Q: How does a small protein grip a surface where exposed aromatic rings and valines lie among charged side chains? The target is the bacterial alkaline phosphatase synthesis transcriptional regulatory protein SphR, and the design is a 73-residue minibinder.

Target sequence: MPSSVGPQSPGSALAATGGAGEVVAYTGPGWVAHRDLAVNPEQRVAAIAGQELVLTRTEFDLLATLMESKRRVRSKADLTLVLRGESYVTSYFVGEADKRAIEAHMTNLRRKLGDNPANPRYIETVRGVGYRLTAEHAA

Starting binder: MRVIVEYEIDEETYQRMLREASREAREYGDPGGISEEDFADNLHEQLLADTLNAIPELEEVADFRLRIRRRRQ

Structure prediction before any mutation:
Amino acid sequence: MPSSVGPQSPGSALAATGGAGEVVAYTGPGWVAHRDLAVNPEQRVAAIAGQELVLTRTEFDLLATLMESKRRVRSKADLTLVLRGESYVTSYFVGEADKRAIEAHMTNLRRKLGDNPANPRYIETVRGVGYRLTAEHAA
Amino acid sequence: MRVIVEYEIDEETYQRMLREASREAREYGDPGGISEEDFADNLHEQLLADTLNAIPELEEVADFRLRIRRRRQ
Repeated sequence: MPSSVGPQSPGSALAATGGAGEVVAYTGPGWVAHRDLAVNPEQRVAAIAGQELVLTRTEFDLLATLMESKRRVRSKADLTLVLRGESYVTSYFVGEADKRAIEAHMTNLRRKLGDNPANPRYIETVRGVGYRLTAEHAA
Repeated sequence: MRVIVEYEIDEETYQRMLREASREAREYGDPGGISEEDFADNLHEQLLADTLNAIPELEEVADFRLRIRRRRQ
């Protein structure tokens, strides 16, 4: 009689925070969602369809920033300043090397999200400006 | 249709922003600071982001331009 009580059952790991026995993962206070992507900046957890992502510190910070910004476009210079932790300086003094680093991090992040830049599900590029979340519907 | 959004910034403010940006870049270990060309590109990109965030309908305009005019005063 092998019930679902196996010591290392993957299902139990996916429901680590739930208490009601229903769909409880990756929702509630502190969570921001976009399609099936969910992020909790305080806990530093990101998940797609209930499966936790393994992101670098930088990749997580960029993703969390975009999730909090929703449809607002964030420039590459602004994202650089976010990574530096600067909140009171302008974005006007970042260099081209910094912007190229943002592009590289975004490429890696999209790969880990399974996102196709030509037809993005999560992150869209706004040419000549920066990045933002995609629209969730045809709107 | 063509839509042009123009931002006007007085020359004194522009030069102060450039000096501050260059000084801060050097303080972050970039000994050359930031070139005026890079600063201007950053400013243009940020103003474009701000404009699209404020007026999302501009994304539907096929010929949309953003310009920065520097004003002596």

A: It has to cover the nonpolar groups while giving partners to any polar groups it takes away from water. The structures and outcomes that follow are all computed predictions, untested by experiment. Each round mutates the working design, meaning the best binder so far.

Q: Binder N53, in helix 2, rests against target R72 and V73 and hydrogen bonds to the V73 backbone. Imagine a version differing only by N53D. How would its affinity compare?

A: Predicted affinity is far lower, and no reliable bound arrangement emerges. Aspartate has nearly the same shape but lacks the amide's hydrogen bond donor, which the target backbone probably needs.

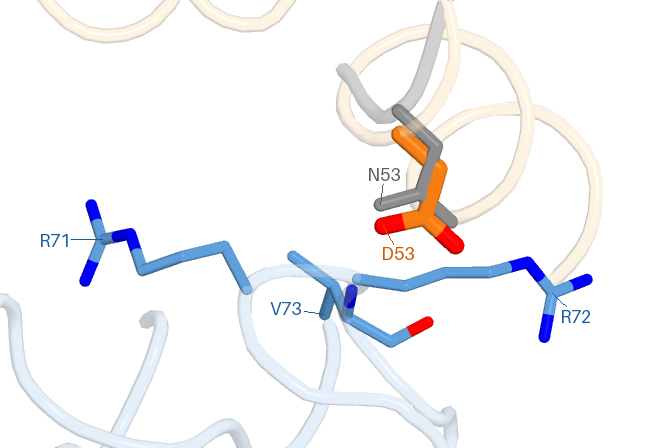
N53D overlaid on the earlier pose near target R71, R72 and V73, with the old side chain gray, the new one orange and target residues blue. These views use one predicted model apiece and draw its polar contacts as dashes; some don't hold up in repeat predictions, and the text doesn't count them.

Q: Binder L43, also in helix 2, touches target Y92. Is L43V neutral?

A: No, it is predicted to help, and it enters the working design. Valine still touches Y92, so the contacts don't explain the gain.

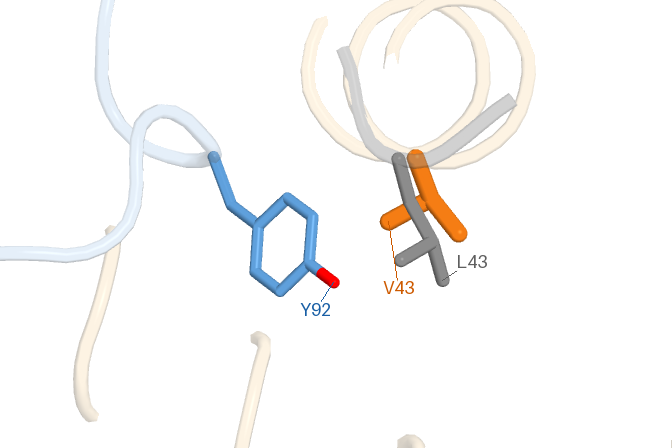
L43V beside target Y92.

Q: Binder A21, in helix 1, contacts target Y92 and F93. Binder Q46, in helix 2, touches Y92 and hydrogen bonds to target S75 and S91. Does A21P+Q46L bind more or less avidly?

A: Less avidly, by prediction, and its placement is uncertain. Proline may disrupt the helix, and leucine cannot make glutamine's hydrogen bonds. Either could be responsible.

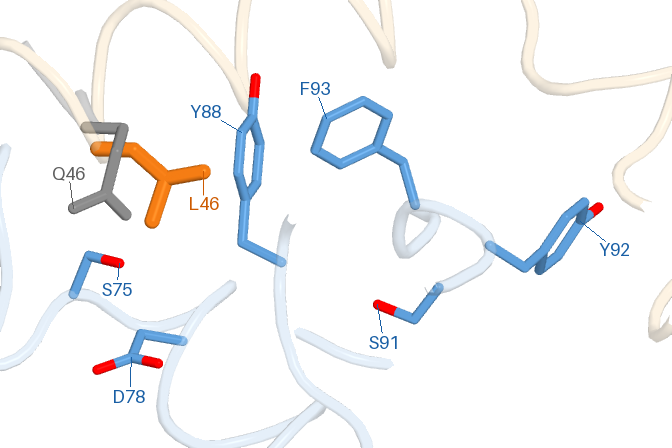
Q46L near target S75, D78, S91 and Y92.

Q: In helix 1, binder Y28 touches target R84, E86 and F93, hydrogen bonding to E86. In helix 2, binder D41 sits near the like charge of target E96. What does Y28F+D41Q do?

A: Modelled binding weakens, with no dependable pose. Losing the tyrosine hydroxyl may outweigh any relief of repulsion, though the two effects aren't separated.

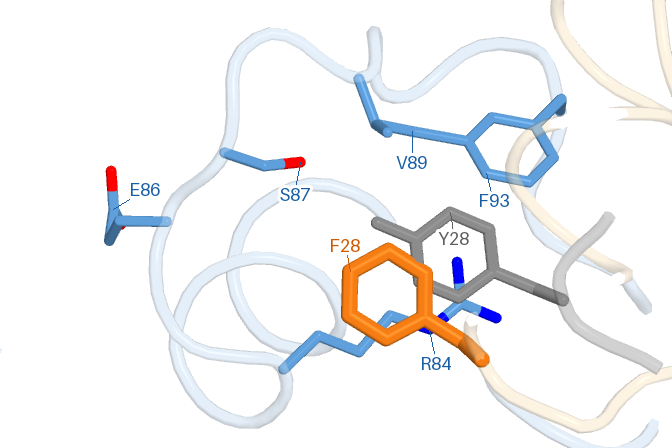
Y28F near target R84, E86 and F93.

Q: Binder E45, in helix 2, forms a salt bridge with target K99. Does E45K bring stronger binding?

A: Yes, stronger binding is predicted, and the mutation is kept. The lysine lies against target G128, while binder D41 now pairs with K99. That exchange of partners may be why the charge reversal is tolerated.

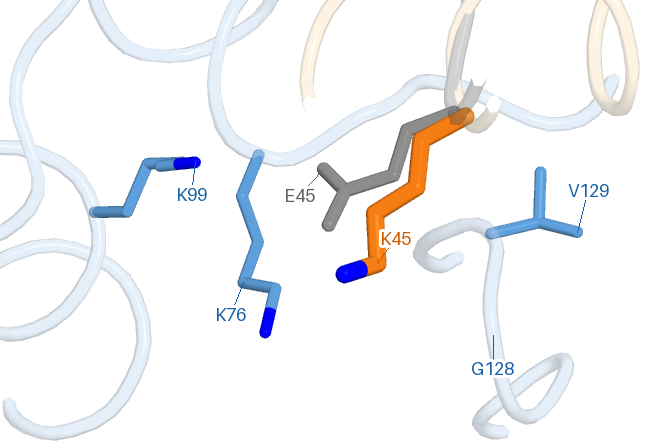
E45K with target K99, G128 and V129.

Q: Binder E59, in helix 3, pairs with target R132 but lies near target E124. Is E59D better, worse or equivalent?

A: A better binder in the model, so it carries forward. D59 bridges to both target R71 and R132 and is no longer close to E124. The shorter side chain seems to position the same charge more usefully.

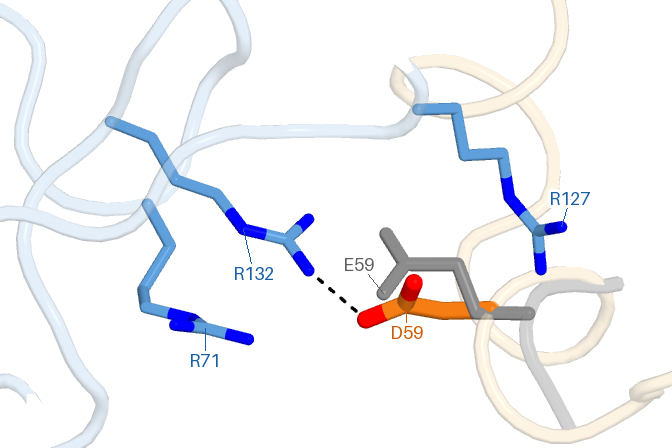
E59D among target R71, R127 and R132.

Q: Binder I34, in a loop, touches target F93, and binder L52, in helix 2, touches target V73. How would I34V+L52F compare with the working design?

A: Its computed affinity is far lower. V34 still reaches F93, but F52 meets target V126 and V129 instead of V73. Binder D59 loses its bridge to target R71, and binder K45 loses a contact with V129. The bulky ring may displace this end of the interface, though I34V could contribute.

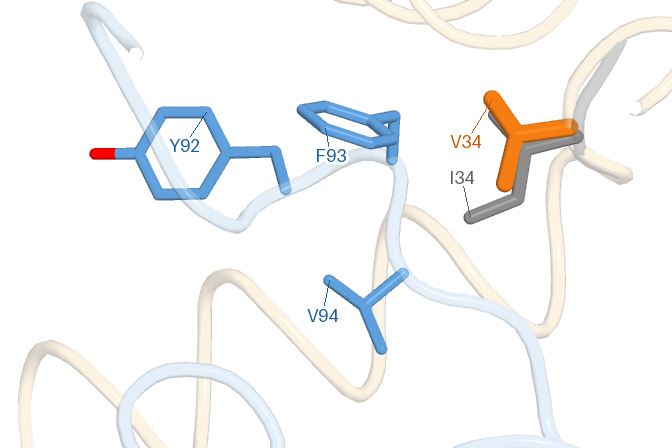
I34V beside target Y92, F93 and V94.

Q: Binder Y28 currently lies against target E86 and Y88, and binder L48, in helix 2, against target V129. Is Y28K+L48Q neutral?

A: No, it is predicted to be very detrimental. K28 pairs with E86 and touches target F93, and Q48 still meets V129. However, binder A21 loses target Y92, and binder K45 loses V129. Putting a polar amide against valine may be costly, but neither mutation is examined alone.

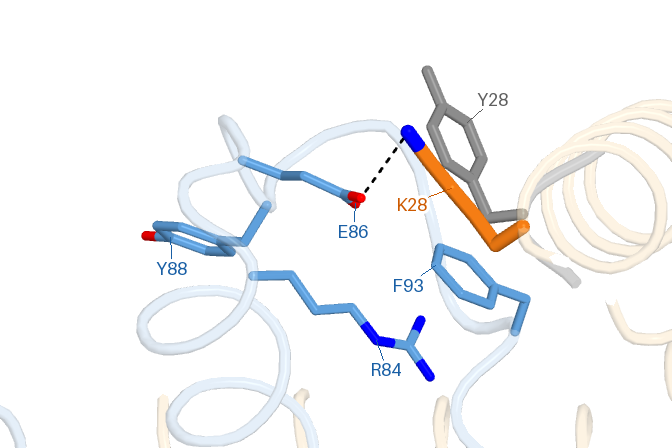
Y28K near target R84, E86, Y88 and F93.

Q: Binder N53 still touches target R72 and bonds to the target's V73 backbone. Does N53V bind more or less avidly?

A: Far less avidly in the prediction, which finds no convincing complex. Valine's side chain cannot hydrogen bond, and its branching suits helices poorly. Both may matter.

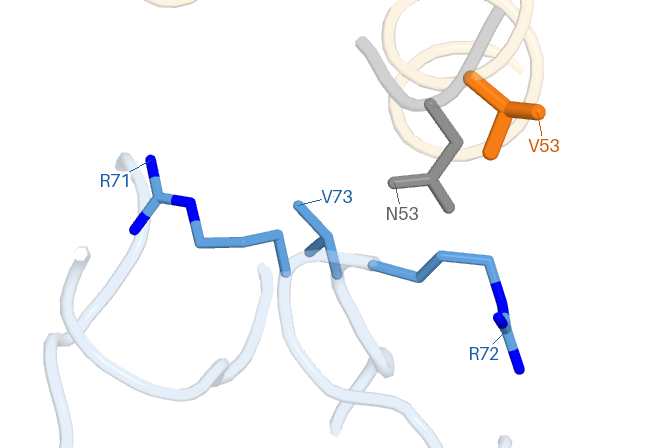
N53V superimposed on the earlier pose beside target R71, R72 and V73.

Q: In helix 1, binder A25 only grazes target F93, while binder Y28 contacts target E86 and Y88. What follows from A25K+Y28R?

A: Predicted binding strengthens, and both join the working design. Both new side chains rest on F93, and R28 forms a salt bridge with E86 despite nearby target R84. Binder Q46 gains a hydrogen bond to target D78, and binder K45 touches target G128. Long basic residues plausibly suit this patch because their stems can cover a ring while their charged tips reach water or an acid.

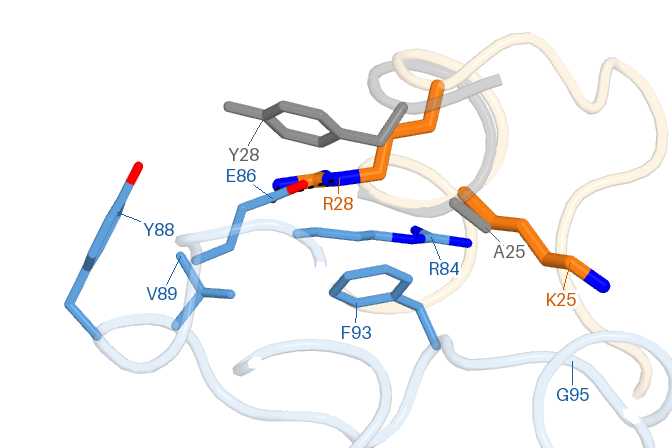
A25K+Y28R with target R84, E86, F93 and G95.

Q: Binder K45 touches target G128, and binder L48 touches target V129. Does K45E+L48V strengthen binding?

A: Yes, according to the model, and the pair is kept. The restored E45 takes target K99 back from binder D41 and touches G128 and V129, while V48 stays on V129. Since E45K helped earlier, the gain may come from valine, or the preferred charge may depend on its neighbors.

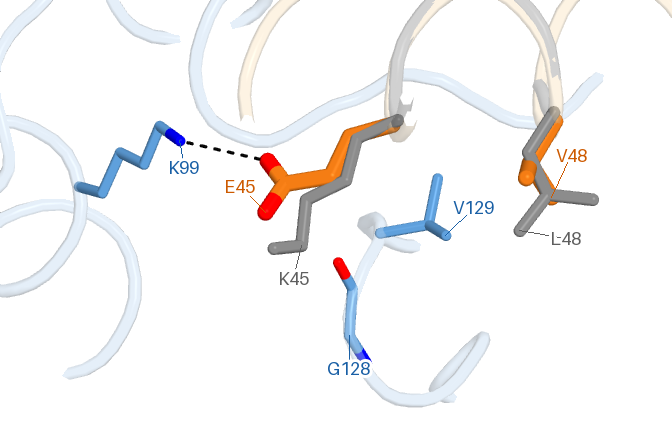
K45E+L48V beside target K99, G128 and V129.

Q: Binder D59 bridges to target R71 and R132. How does D59Y rate: better, worse or equivalent?

A: Worse, as computed. Tyrosine leans on R132, but both salt bridges disappear, which is the likely cost. Binder A49 and L52 also lose target V73, and binder E45 loses target V129.

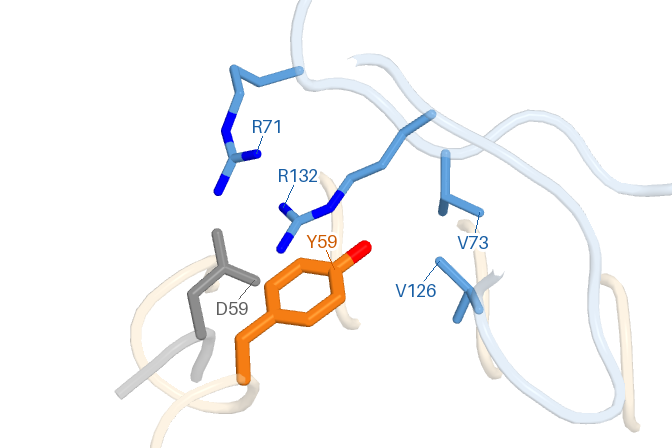
D59Y near target R71, V73, V126 and R132.

Q: Suppose the only change is N53Q, at the binder asparagine that touches target R72 and bonds to the backbone of target V73. How would affinity compare?

A: It is expected to be far lower. Glutamine keeps R72 but loses both the packing and the hydrogen bond with V73, and binder E45 leaves target G128. One extra methylene apparently puts the amide out of register.

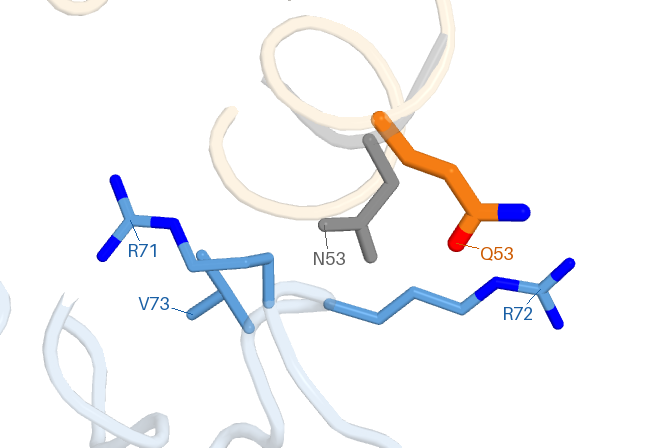
N53Q beside target R71, R72 and V73.

Q: Is D59K neutral, replacing the binder aspartate paired with target R71 and R132?

A: No, it is predicted to hurt. The salt bridges are gone, and lysine puts a positive charge near R71. Together with D59Y, this suggests that the arginines favor an acidic partner.

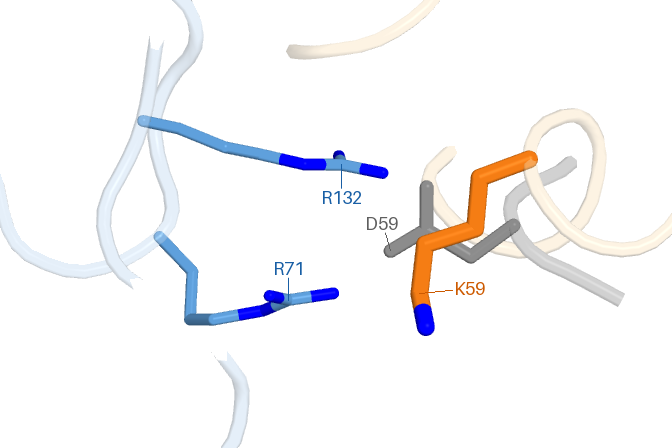
D59K with target R71 and R132.

Q: Binder K25 now just brushes target F93 and G95. Binder R28 touches F93 and pairs with target E86, near target R84. Does K25A+R28Y bind more or less avidly?

A: Less avidly in the model. Y28 touches F93 and A25 skims it, but the salt bridge is lost. This reversal supports the basic pair, probably in part through E86, without isolating either position.

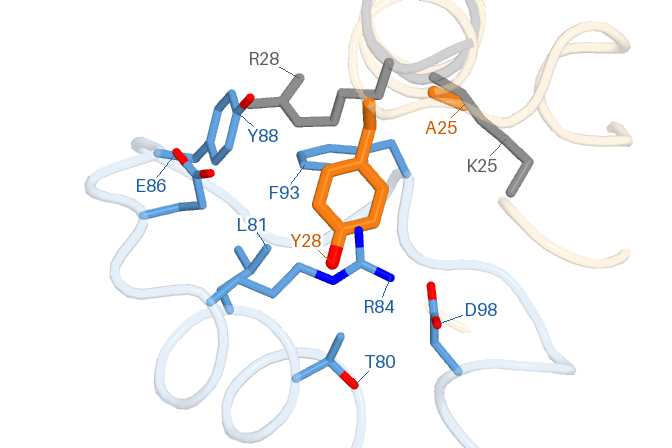
K25A+R28Y near target R84, E86, Y88 and F93.

Q: What is the consequence of N53L, where the binder's asparagine meets target R72 and V73 and makes its backbone hydrogen bond?

A: Computed binding becomes much weaker, and the binder cannot be placed with confidence. Leucine branches at the same point as asparagine but is nonpolar, so a similar outline seems insufficient.

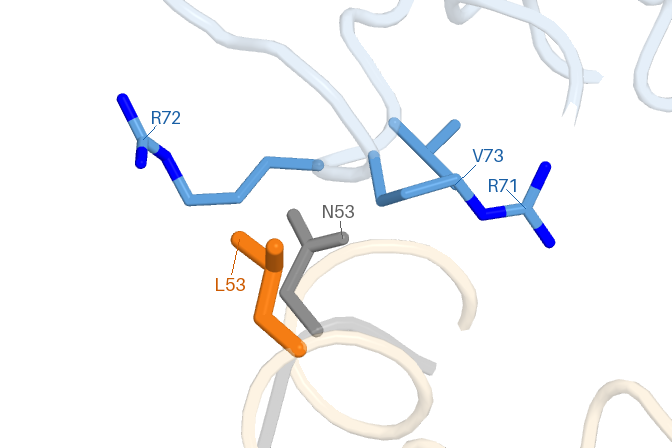
N53L overlaid on the earlier pose with target R71, R72 and V73.

Q: Binder A49, in helix 2, sits against target V73. Does A49E give stronger binding?

A: No, predicted binding weakens sharply, leaving no trustworthy pose. A methyl group probably fits where a longer, charged side chain lacks both room and water.

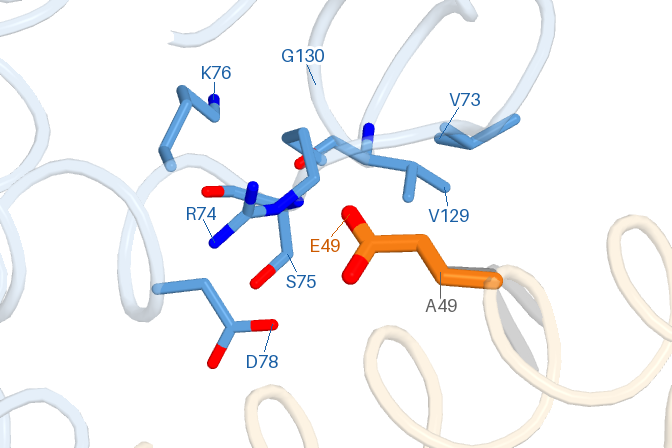
A49E superimposed on the earlier pose near target V73, S75, D78 and V129.

Q: Binder L52 touches target V73, as does neighboring N53, which also bonds to its backbone and contacts target R72. Is L52I+N53I better, worse or equivalent?

A: Far worse by prediction, with the bound arrangement unresolved. Given the other replacements of N53, losing asparagine could account for this, so little can be inferred about L52I.

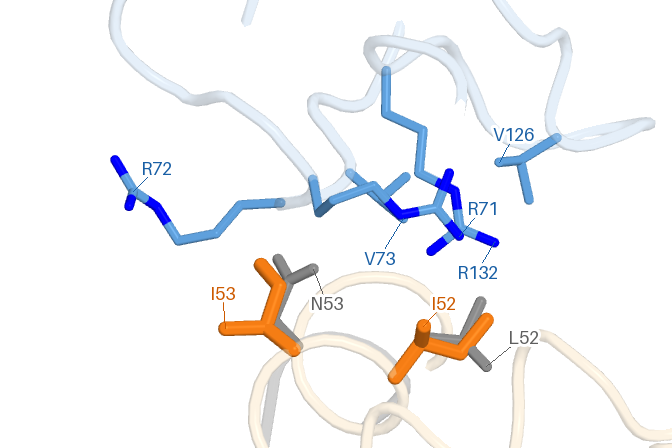
L52I+N53I laid over the earlier pose near target R72, V73 and V126.

Q: Binder K25 makes only glancing contact with target F93 and G95. How would a K25F version compare?

A: Its modelled affinity is lower. The ring packs against target F93, V94 and G95, and binder F39, N42 and V43 gain contact with F93. But binder M17 and A21 lose target Y92, and binder E24 loses F93. The new packing seems to come at the expense of helix 1's existing fit.

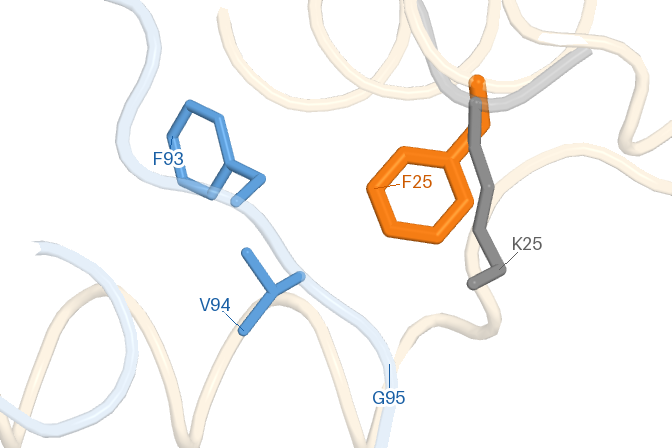
K25F beside target F93, V94 and G95.

Q: Which design comes out best overall?

A: The one carrying A25K+Y28R+L43V+L48V+E59D, with position 45 back at its original glutamate. It is predicted to bind far better than the start, and its interface is modelled with confidence.

Final binder: MRVIVEYEIDEETYQRMLREASREKRERGDPGGISEEDFADNVHEQLVADTLNAIPELDEVADFRLRIRRRRQ

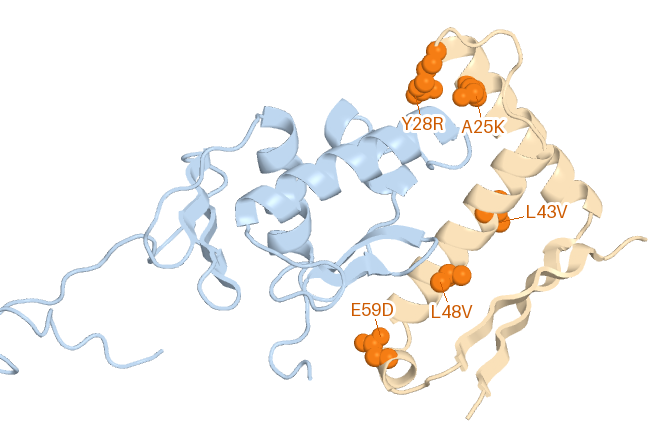
The final complex, with the target pale blue, the binder pale orange and side chains that differ from the start as orange spheres.

Q: What does this target want from a binder?

A: The predictions most clearly favor asparagine at binder position 53, hydrogen bonded to the target's V73 backbone. Every replacement tried fares far worse, even aspartate and glutamine. Nearby, they favor modest nonpolar side chains, with binder A49 and L52 on target V73 and binder V48 on target V129.

Target Y92 and F93 are covered by binder M17, A21, E24, R28, I34, F39 and V43. Alongside, binder N42 hydrogen bonds to the target backbone at Y92 and V94, and binder Q46 to target S75 and D78. Most of these positions are never mutated alone, so their individual importance is inferred from the structure.

For charge, the predictions favor aspartate at binder 59 facing target R71 and R132, and arginine at binder 28 facing target E86, accompanied by lysine at 25. Binder E45 pairs with target K99, though either charge appears there in an improved design. They argue against replacing N53, removing the acid at 59, putting glutamate at 49, or adding an aromatic ring at 25 and possibly 52, even when that ring makes new contacts.